# An antibody interface on the helices and loops of acylphosphatase

A helical glutamine marks this site on acylphosphatase from Acidobacteriota, offering an amide that can both donate and accept hydrogen bonds. Around it lie charged side chains, nonpolar patches and exposed loop backbone.

Target: MITAKRYFVQGRVQGVGFRFFVEDVASGLGLKGFVRNLSDGRVEVYAVGEESVLDRLRDQLQVGPRSSRVEQVVEMAAEVVHSKTFCIERSL

Starting antibody Fv: VH: QVQLVQSGAEVKKPGSSVKVSCKASGGSTTRYFISWVRQAPGQGLEYLGYIFPQNGNARYNQKFKGRVTITADKSTSTAYMELSSLRSEDTAVYYCARVPIYYSGDEKNSYWGQGTMVTVSS VL: DVVMTQSPLSLPVTLGQPASISCRSSQSLVVGNAPQLLYWFQQRPGQSPRRLIYKVSNRASGVPDRFSGSGSGTDFTLKISRVEAEDVGVYYCMQADYFPYTFGQGTKLEIK

In silico complex, binder last:
């Protein structure tokens, strides 16, 4: 069943290659959506796919790239908006 | 070198709870998951759930229907697994493990606790 | 849950001969281009499990090169090119692509 989730990642997560990490993981899993930096220092991830596959992305967000330190990942249900890719979006 | 040391064996009555500890030493606690796995006598391995100690996020095998709680104290590098409403079929050796499931930076290495025997008998 | 089925469940082997253990999953472990999270563990008598193989074919640290893993999708194999006395024990496959993660029943390897 296709669903959508939003994840908000807190910690030392900007300027550490986090968005490239997420793009690589999500694209490899075949998920669609985007990742972007937020002005409050968080990283936002929007992903669409099967719930079991989204779970794998969520677990990777707990770790992040080597230079990151993930303090918290908040998960929220989201409305499905179809797209063809997973991409890095403009920072907000 | 990372070591995982578990609390000692326990004998419990049906209906009670057990809480097993797993202390990590000799390595970083910030970039891995701690898994809990059990093995009934003469049987195979069964996955209970995991926790990411840095933020306390945990996930549980629904087979246990809320009887399992996994927590962590990152200040002491210790994870805990509590199993409530114990039944005789919960008699098993309980292991904690750092079995890499994700990019933890240490995928070549796997660390297991020594196991904790929990016996449930009336 | 994904069911992992091993065969054989009992594997008597002559020292120095090869051994092969099959593991089959009830659903494909392929998800896009992501690595398949298929693992092999060895449990010697009276010991904790030890990981031999991660992500289908990668040997864990300290594992001799006589151990190899292969496969994809639903069919996976652990091979031991020449069985040695210290290889006695029970071997488990495990998938971690889909939660709850699940193990095969185990294959008891013994020297005949």
């Amino acid at each position: 069943m296709i669903t959508a989730k939003r994840y908000f990642v807190q910690g030392r997560v900007q300027g550490v290659g986090f968005r490239f990490f997420v793009e690589d993981v999500a694209s490899g899993l075949g998920l669609k959506g985007f990742v972007r930096n937020l002005s409050d220092g968080r990283v936002e991830v929007y992903a669409v796919g099967e719930e079991s596959v989204l779970d794998r992305l969520r677990d990777q967000l707990q770790v992040g790239p080597r230079s990151s330190r993930v303090e918290q990942v908040v998960e929220m249900a989201a409305e499905v908006v179809h797209s063809k890719t997973f991409c890095i979006e403009r920072s907000l | 070198q990372v070591q995982l040391v578990q609390s000692g064996a326990e004998v419990k009555k049906p209906g009670s709870s057990v809480k097993v500890s797993c202390k990590a030493s000799g390595g970083s606690t910030t970039r891995y998951f701690i898994s809990w796995v059990r093995q009934a006598p003469g049987q195979g391995l069964e996955y209970l759930g995991y926790i990411f100690p840095q933020n306390g996020n945990a996930r549980y095998n629904q087979k246990f229907k809320g009887r399992v709680t996994i927590t962590a104290d990152k200040s002491t590098s210790t994870a805990y697994m509590e199993l409530s409403s114990l039944r005789s079929e919960d008699t098993a050796v309980y292991y904690c493990a750092r079995v890499p499931i994700y990019y933890s930076g240490d995928e070549k290495n796997s660390y297991w606790g020594q196991g904790t025997m929990v016996t449930v008998s009336s | 849950d994904v069911v992992m089925t091993q065969s054989p469940l009992s594997l008597p082997v002559t020292l120095g001969q090869p051994a092969s253990i099959s593991c089959r999953s009830s659903q494909s472990l392929v998800v896009g281009n992501a690595p398949q999270l298929l693992y092999w563990f060895q449990q010697r008598p009276g010991q904790s499990p030890r990981r031999l193989i991660y992500k289908v074919s990668n040997r864990a640290s300290g594992v001799p090169d006589r151990f190899s893993g292969s496969g994809s999708g639903t069919d996976f194999t652990l091979k031991i090119s020449r069985v040695e006395a210290e290889d006695v024990g029970v071997y488990y496959c495990m998938q971690a692509d889909y939660f709850p993660y699940t193990f095969g029943q185990g294959t008891k390897l013994e020297i005949k």

Every structure and binding outcome here is computed, and none is measured. Numbering is sequential along each chain. Antibody residues are marked heavy or light, and the rest belong to the target. Each candidate is made from the incumbent, the best design so far, and compared with it.

## Heavy-chain contacts from Asp55 to Ser68

With heavy Arg31Lys + heavy Phe52Val, predicted affinity falls. The arginine hydrogen-bonds to the backbone of Gly64 and Pro65, whereas lysine bonds to Val63 and Ser68. The phenylalanine covers Gln62 and Val63, but valine reaches only Gln62. Reduced coverage may explain the decline.

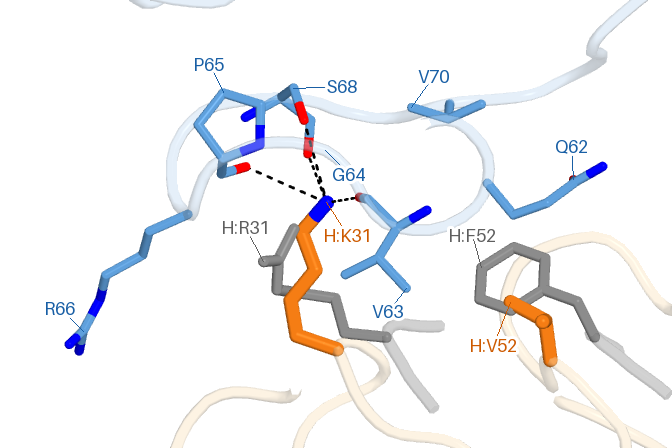
Heavy Arg31Lys + heavy Phe52Val near Gln62, Val63 and Ser68, with old side chains gray, new ones orange and target residues blue. Only one of the repeated predictions is pictured each time, with dashes for its possible hydrogen bonds; only those that persist from model to model count as bonds in the text.

Heavy Arg31Asn + heavy Tyr103Arg underperforms in silico. Asparagine bonds to the Ser68 backbone but gives up Gly64, Pro65 and Arg66, perhaps for lack of reach. Heavy position 103 only grazes the target with either side chain.

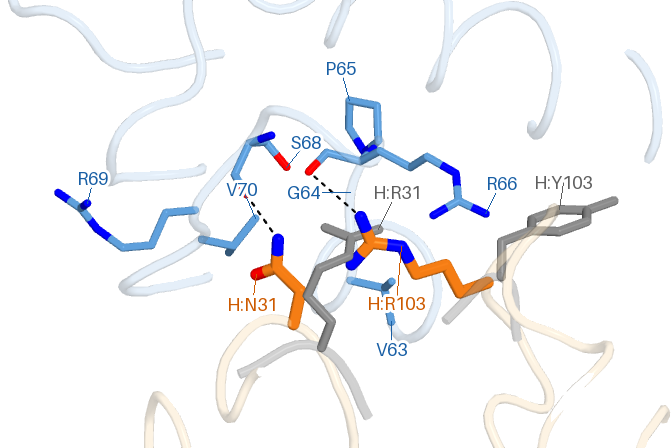
Heavy Arg31Asn + heavy Tyr103Arg, with the target stretch from Val63 to Val70.

Heavy Arg59Gly + heavy Tyr103Arg is predicted to weaken binding greatly. Glycine removes the side chain that forms a salt bridge with Asp55, and the candidate cannot be placed reliably on the target. Since heavy Tyr103Arg also appears in the previous, milder decline, suspicion falls on the lost bridge.

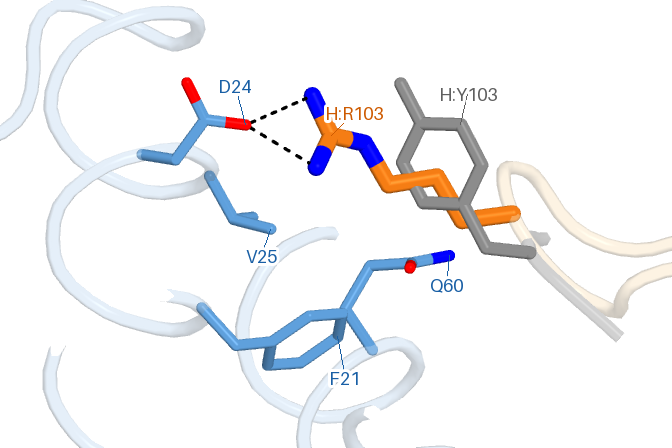
Heavy Tyr103Arg, with Phe21, Asp24, Val25 and Gln60.

## The Gly28 edge and the loop after Val63

Predicted affinity rises with light Asn33Ile + light Asp97Gly, and this candidate becomes the incumbent. Isoleucine keeps the backbone hydrogen bond to Gly28 and also rests against that residue, whose lack of a side chain allows a close approach. The new glycine forfeits a salt bridge to Arg56, but light Leu37 now lies against Arg56, and heavy Arg31 and heavy Ile101 meet Val63. Better packing plausibly outweighs the lost charge pair, although neither replacement is tested alone.

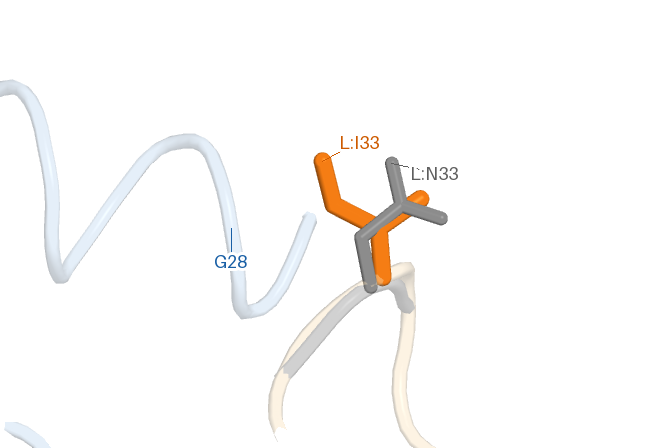
Light Asn33Ile beside Gly28.

Heavy Arg31Lys + light Gly97Thr is inferior by the score. Lysine exchanges the bond to Gly64 for bonds to Val63 and Ser68, while threonine merely brushes Ser52 and Arg56. Elsewhere, light Ile33 loses its Gly28 hydrogen bond and light Val31 leaves Leu29. These mixed changes reveal no clear cause.

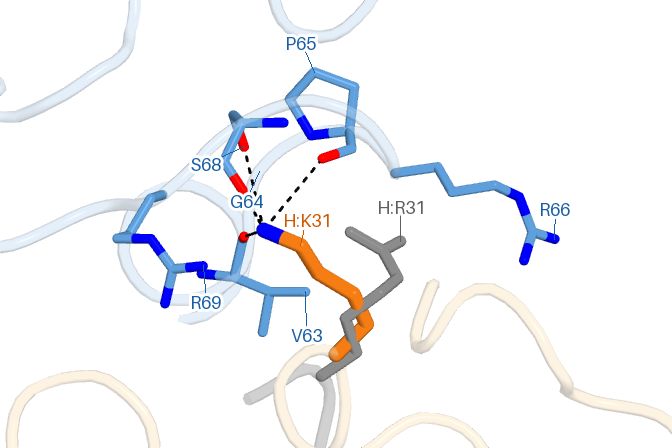
Heavy Arg31Lys, with Val63, Pro65, Arg66 and Ser68.

Heavy Arg31Lys + heavy Phe52Val, now applied to the new incumbent, lowers predicted affinity. Lysine again bonds to Val63 and Ser68. Valine scarcely reaches Gln62, where the ring spans Asp59, Gln62 and Val63. This helix face appears to suit a broad side chain.

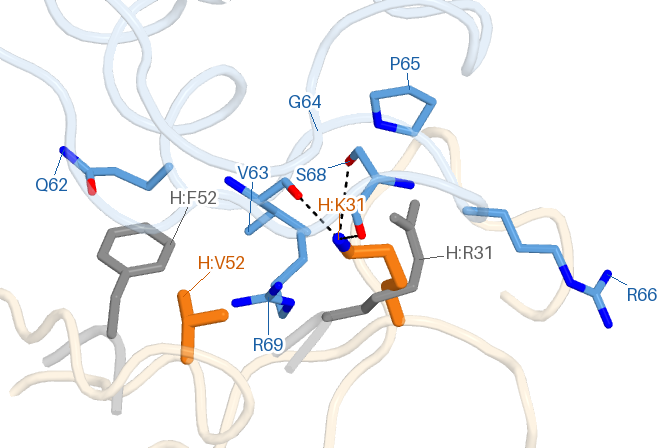
Heavy Arg31Lys + heavy Phe52Val, with Gln62, Val63, Arg66 and Ser68.

The candidate carrying heavy Arg31Leu + light Ala34Tyr underperforms in silico. Tyrosine retains alanine's contacts, adds packing against Val25 and Gly28, and hydrogen-bonds to Gln60. Leucine, however, has no side-chain donor for the target loop and makes no lasting contact. That loss may outweigh whatever the tyrosine offers.

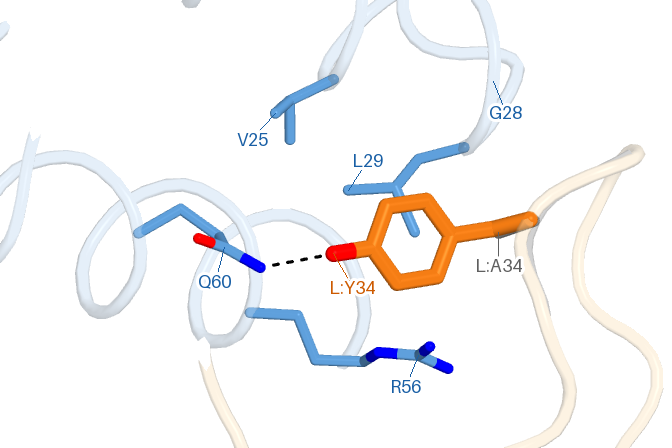
Light Ala34Tyr among Val25, Gly28, Leu29 and Gln60.

With light Gly32Lys + light Ala34Gln, predicted affinity falls steeply. Lysine lies against Leu29 and Gly30, where glycine makes little contact. Glutamine touches Gly28 and Leu29 but lacks alanine's backbone hydrogen bond to Gly28. The larger residues may distort a turn that relies on glycine's flexibility.

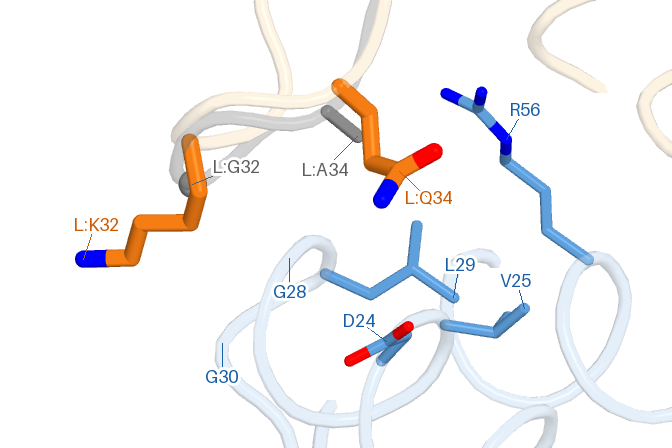
Light Gly32Lys + light Ala34Gln near Gly28, Leu29 and Gly30.

Heavy Gln54Met + light Ile33Leu is predicted to weaken binding. Methionine settles against Arg69, which glutamine only skims, and leucine reproduces isoleucine's interactions with Gly28. The contacts do not explain this result.

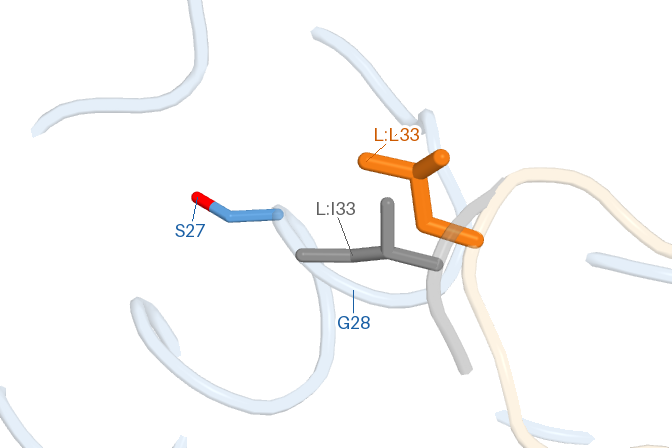
Light Ile33Leu beside Ser27 and Gly28.

## The Gln62 helix and its neighboring strand

Heavy Arg31Lys + heavy Asn55Thr outperforms the incumbent in silico and is carried forward. Threonine preserves asparagine's hydrogen bond to Gln62 and adds packing against Gln62 and Val70, as its hydroxyl and methyl groups permit. Lysine bonds to the backbone of Val63, Pro65 and Ser68, while light Ile33 loses its Gly28 bond. Because the same lysine occurs in earlier losing candidates, threonine is the likelier contributor, though this remains an inference.

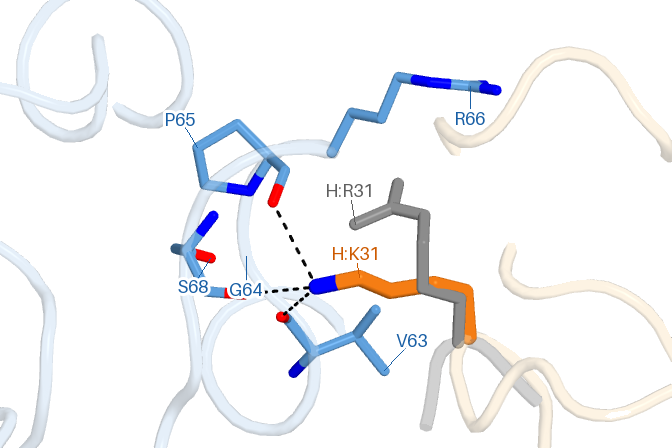
Heavy Arg31Lys, with Val63, Gly64, Pro65, Arg66 and Ser68.

Heavy Arg59Glu + heavy Tyr103Lys is far inferior by the score. No dependable pose emerges, so only the old contacts can be read. Glutamate would put a negative charge opposite Asp55 in place of a salt bridge. Lysine removes a ring that by now lies against Phe21, Val25 and Gln60 and hydrogen-bonds to Asp24. Either loss could contribute.

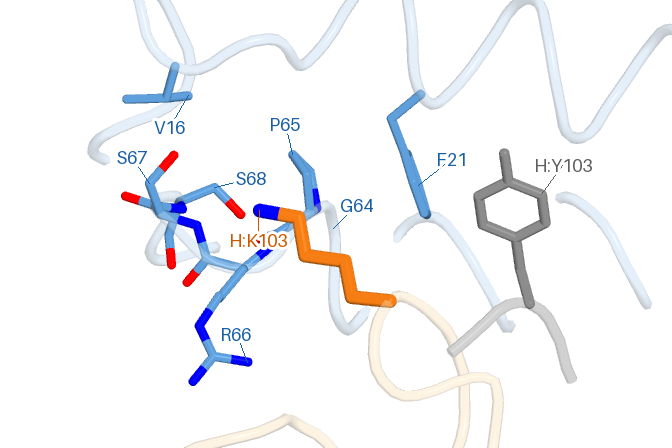
Heavy Tyr103Lys, with the variant overlaid on the earlier design's pose and Val16, Phe21 and Arg66 drawn.

Heavy Ile101Gln + light Ala60Ser is predicted to strengthen binding, and both replacements enter the incumbent. Glutamine keeps isoleucine's packing against Gln60 and Val63, and hydrogen-bonds to the backbone of Asp59 instead of simply resting on that residue. Light Ile33 also recovers its Gly28 bond. Light position 60 has no persistent target contact before or after, so the glutamine offers the more direct explanation, without excluding an indirect effect of serine.

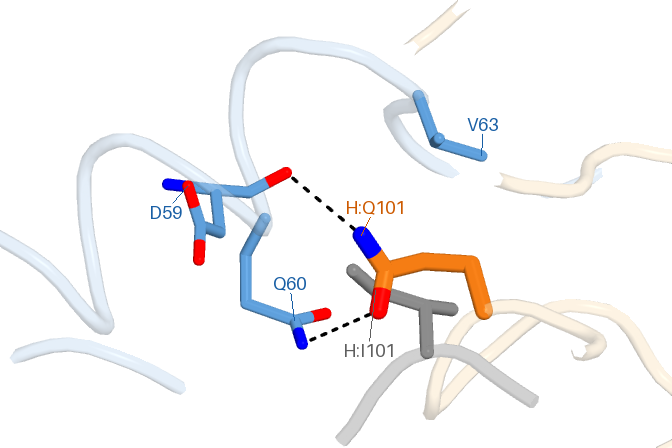
Heavy Ile101Gln beside Asp59, Gln60 and Val63.

Predicted affinity falls with heavy Thr55Asn + light Ile33Asn. The restored asparagines keep the hydrogen bonds to Gln62 and Gly28. However, the heavy-chain one loses packing against Gln62, Val70 and Glu71, and the light-chain one loses it against Gly28. This suggests that close packing around a hydrogen bond adds to its value.

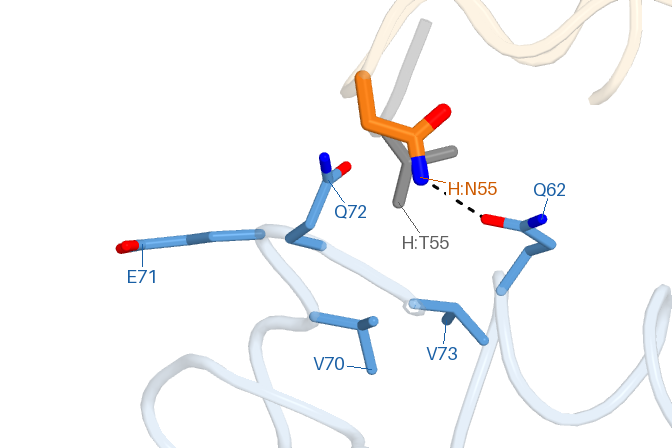
Heavy Thr55Asn, with Gln62 and the strand from Val70 to Val73.

## The Ser68 loop and the flanking helices

Heavy Lys31Leu + light Pro35Gln underperforms in silico. Glutamine maintains proline's backbone hydrogen bond to Arg56, but leucine loses lysine's hold on Val63, Pro65, Arg66 and Ser68. As with the earlier leucine here, a nonpolar tip seems poorly matched to exposed carbonyl groups.

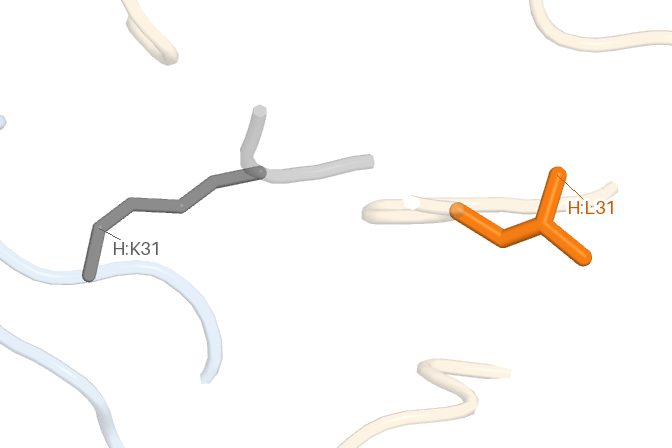
Heavy Lys31Leu, with the old binder overlaid on the new pose and no target residue near enough to draw.

By the score, heavy Lys31Arg + heavy Thr55Asn is inferior. Arginine bonds to the backbone from Val63 to Pro65 but misses Ser68, and asparagine again sheds threonine's packing. This reversal supports the lysine and threonine as a pair without separating their effects.

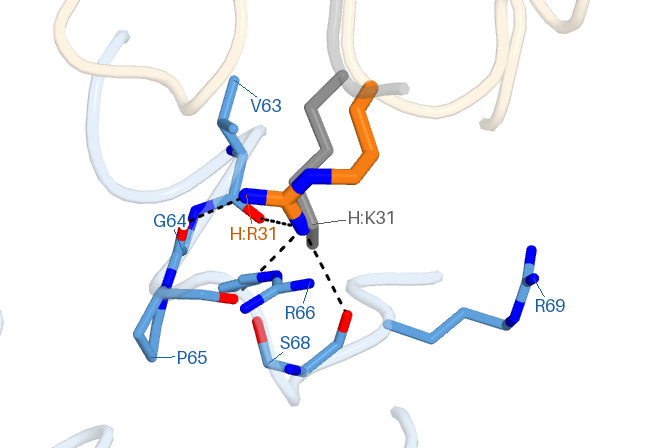
Heavy Lys31Arg near Val63, Gly64, Pro65 and Ser68.

Heavy Tyr103Arg + light Tyr98Arg leaves predicted affinity essentially unchanged, and the incumbent stays. The heavy-chain arginine abandons tyrosine's contacts with Phe21, Asp24, Val25 and Gln60. The light-chain arginine keeps the packing against Ser52 and adds a hydrogen bond to it. The effects may cancel, or both may be small.

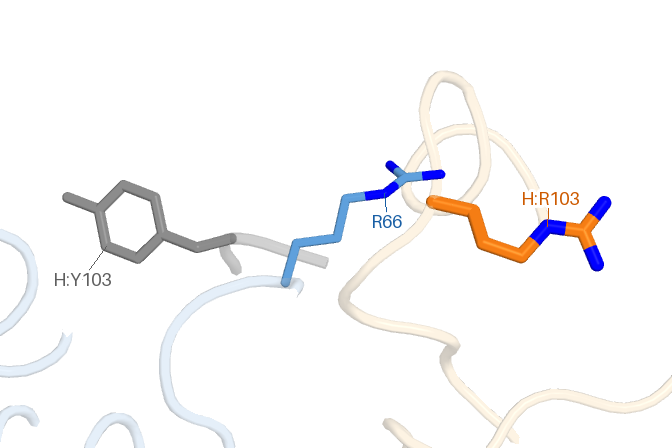
Heavy Tyr103Arg and Arg66, with the old binder overlaid on the new pose.

## The whole interface

The best design carries heavy Arg31Lys + heavy Asn55Thr + heavy Ile101Gln and light Asn33Ile + light Ala60Ser + light Asp97Gly. It far outperforms the starting antibody in silico, and its interface is predicted with confidence.

Final design: VH: QVQLVQSGAEVKKPGSSVKVSCKASGGSTTKYFISWVRQAPGQGLEYLGYIFPQTGNARYNQKFKGRVTITADKSTSTAYMELSSLRSEDTAVYYCARVPQYYSGDEKNSYWGQGTMVTVSS VL: DVVMTQSPLSLPVTLGQPASISCRSSQSLVVGIAPQLLYWFQQRPGQSPRRLIYKVSNRSSGVPDRFSGSGSGTDFTLKISRVEAEDVGVYYCMQAGYFPYTFGQGTKLEIK

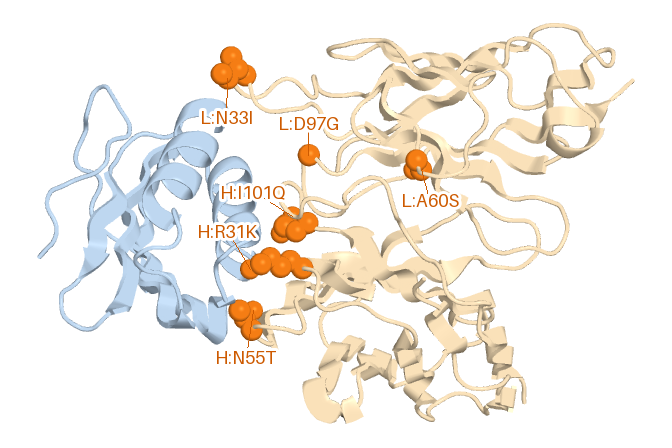
The final complex, with the target pale blue, the binder pale orange and side chains that differ from the start as orange spheres.

Along the Gln62 helix, the predictions favor polar bonds supported by packing: heavy Arg59 opposite Asp55, heavy Tyr50 and heavy Gln101 at Asp59, aromatic heavy Phe52 across Gln62 and Val63, and compact heavy Thr55 between helix and strand. At the adjoining loop they prefer a long hydrogen-bond donor at heavy position 31, with lysine favored when accompanied by heavy Thr55. At Gly28 they favor backbone pairing, with nonpolar light Ile33 between small residues, in a design that also carries light Gly97.

The predictions argue against removing or reversing the charge of heavy Arg59, shrinking heavy Phe52, placing leucine or asparagine at heavy position 31, and enlarging light Gly32 and light Ala34 together. Because the replacements all come in pairs, each preference for a single position remains an inference.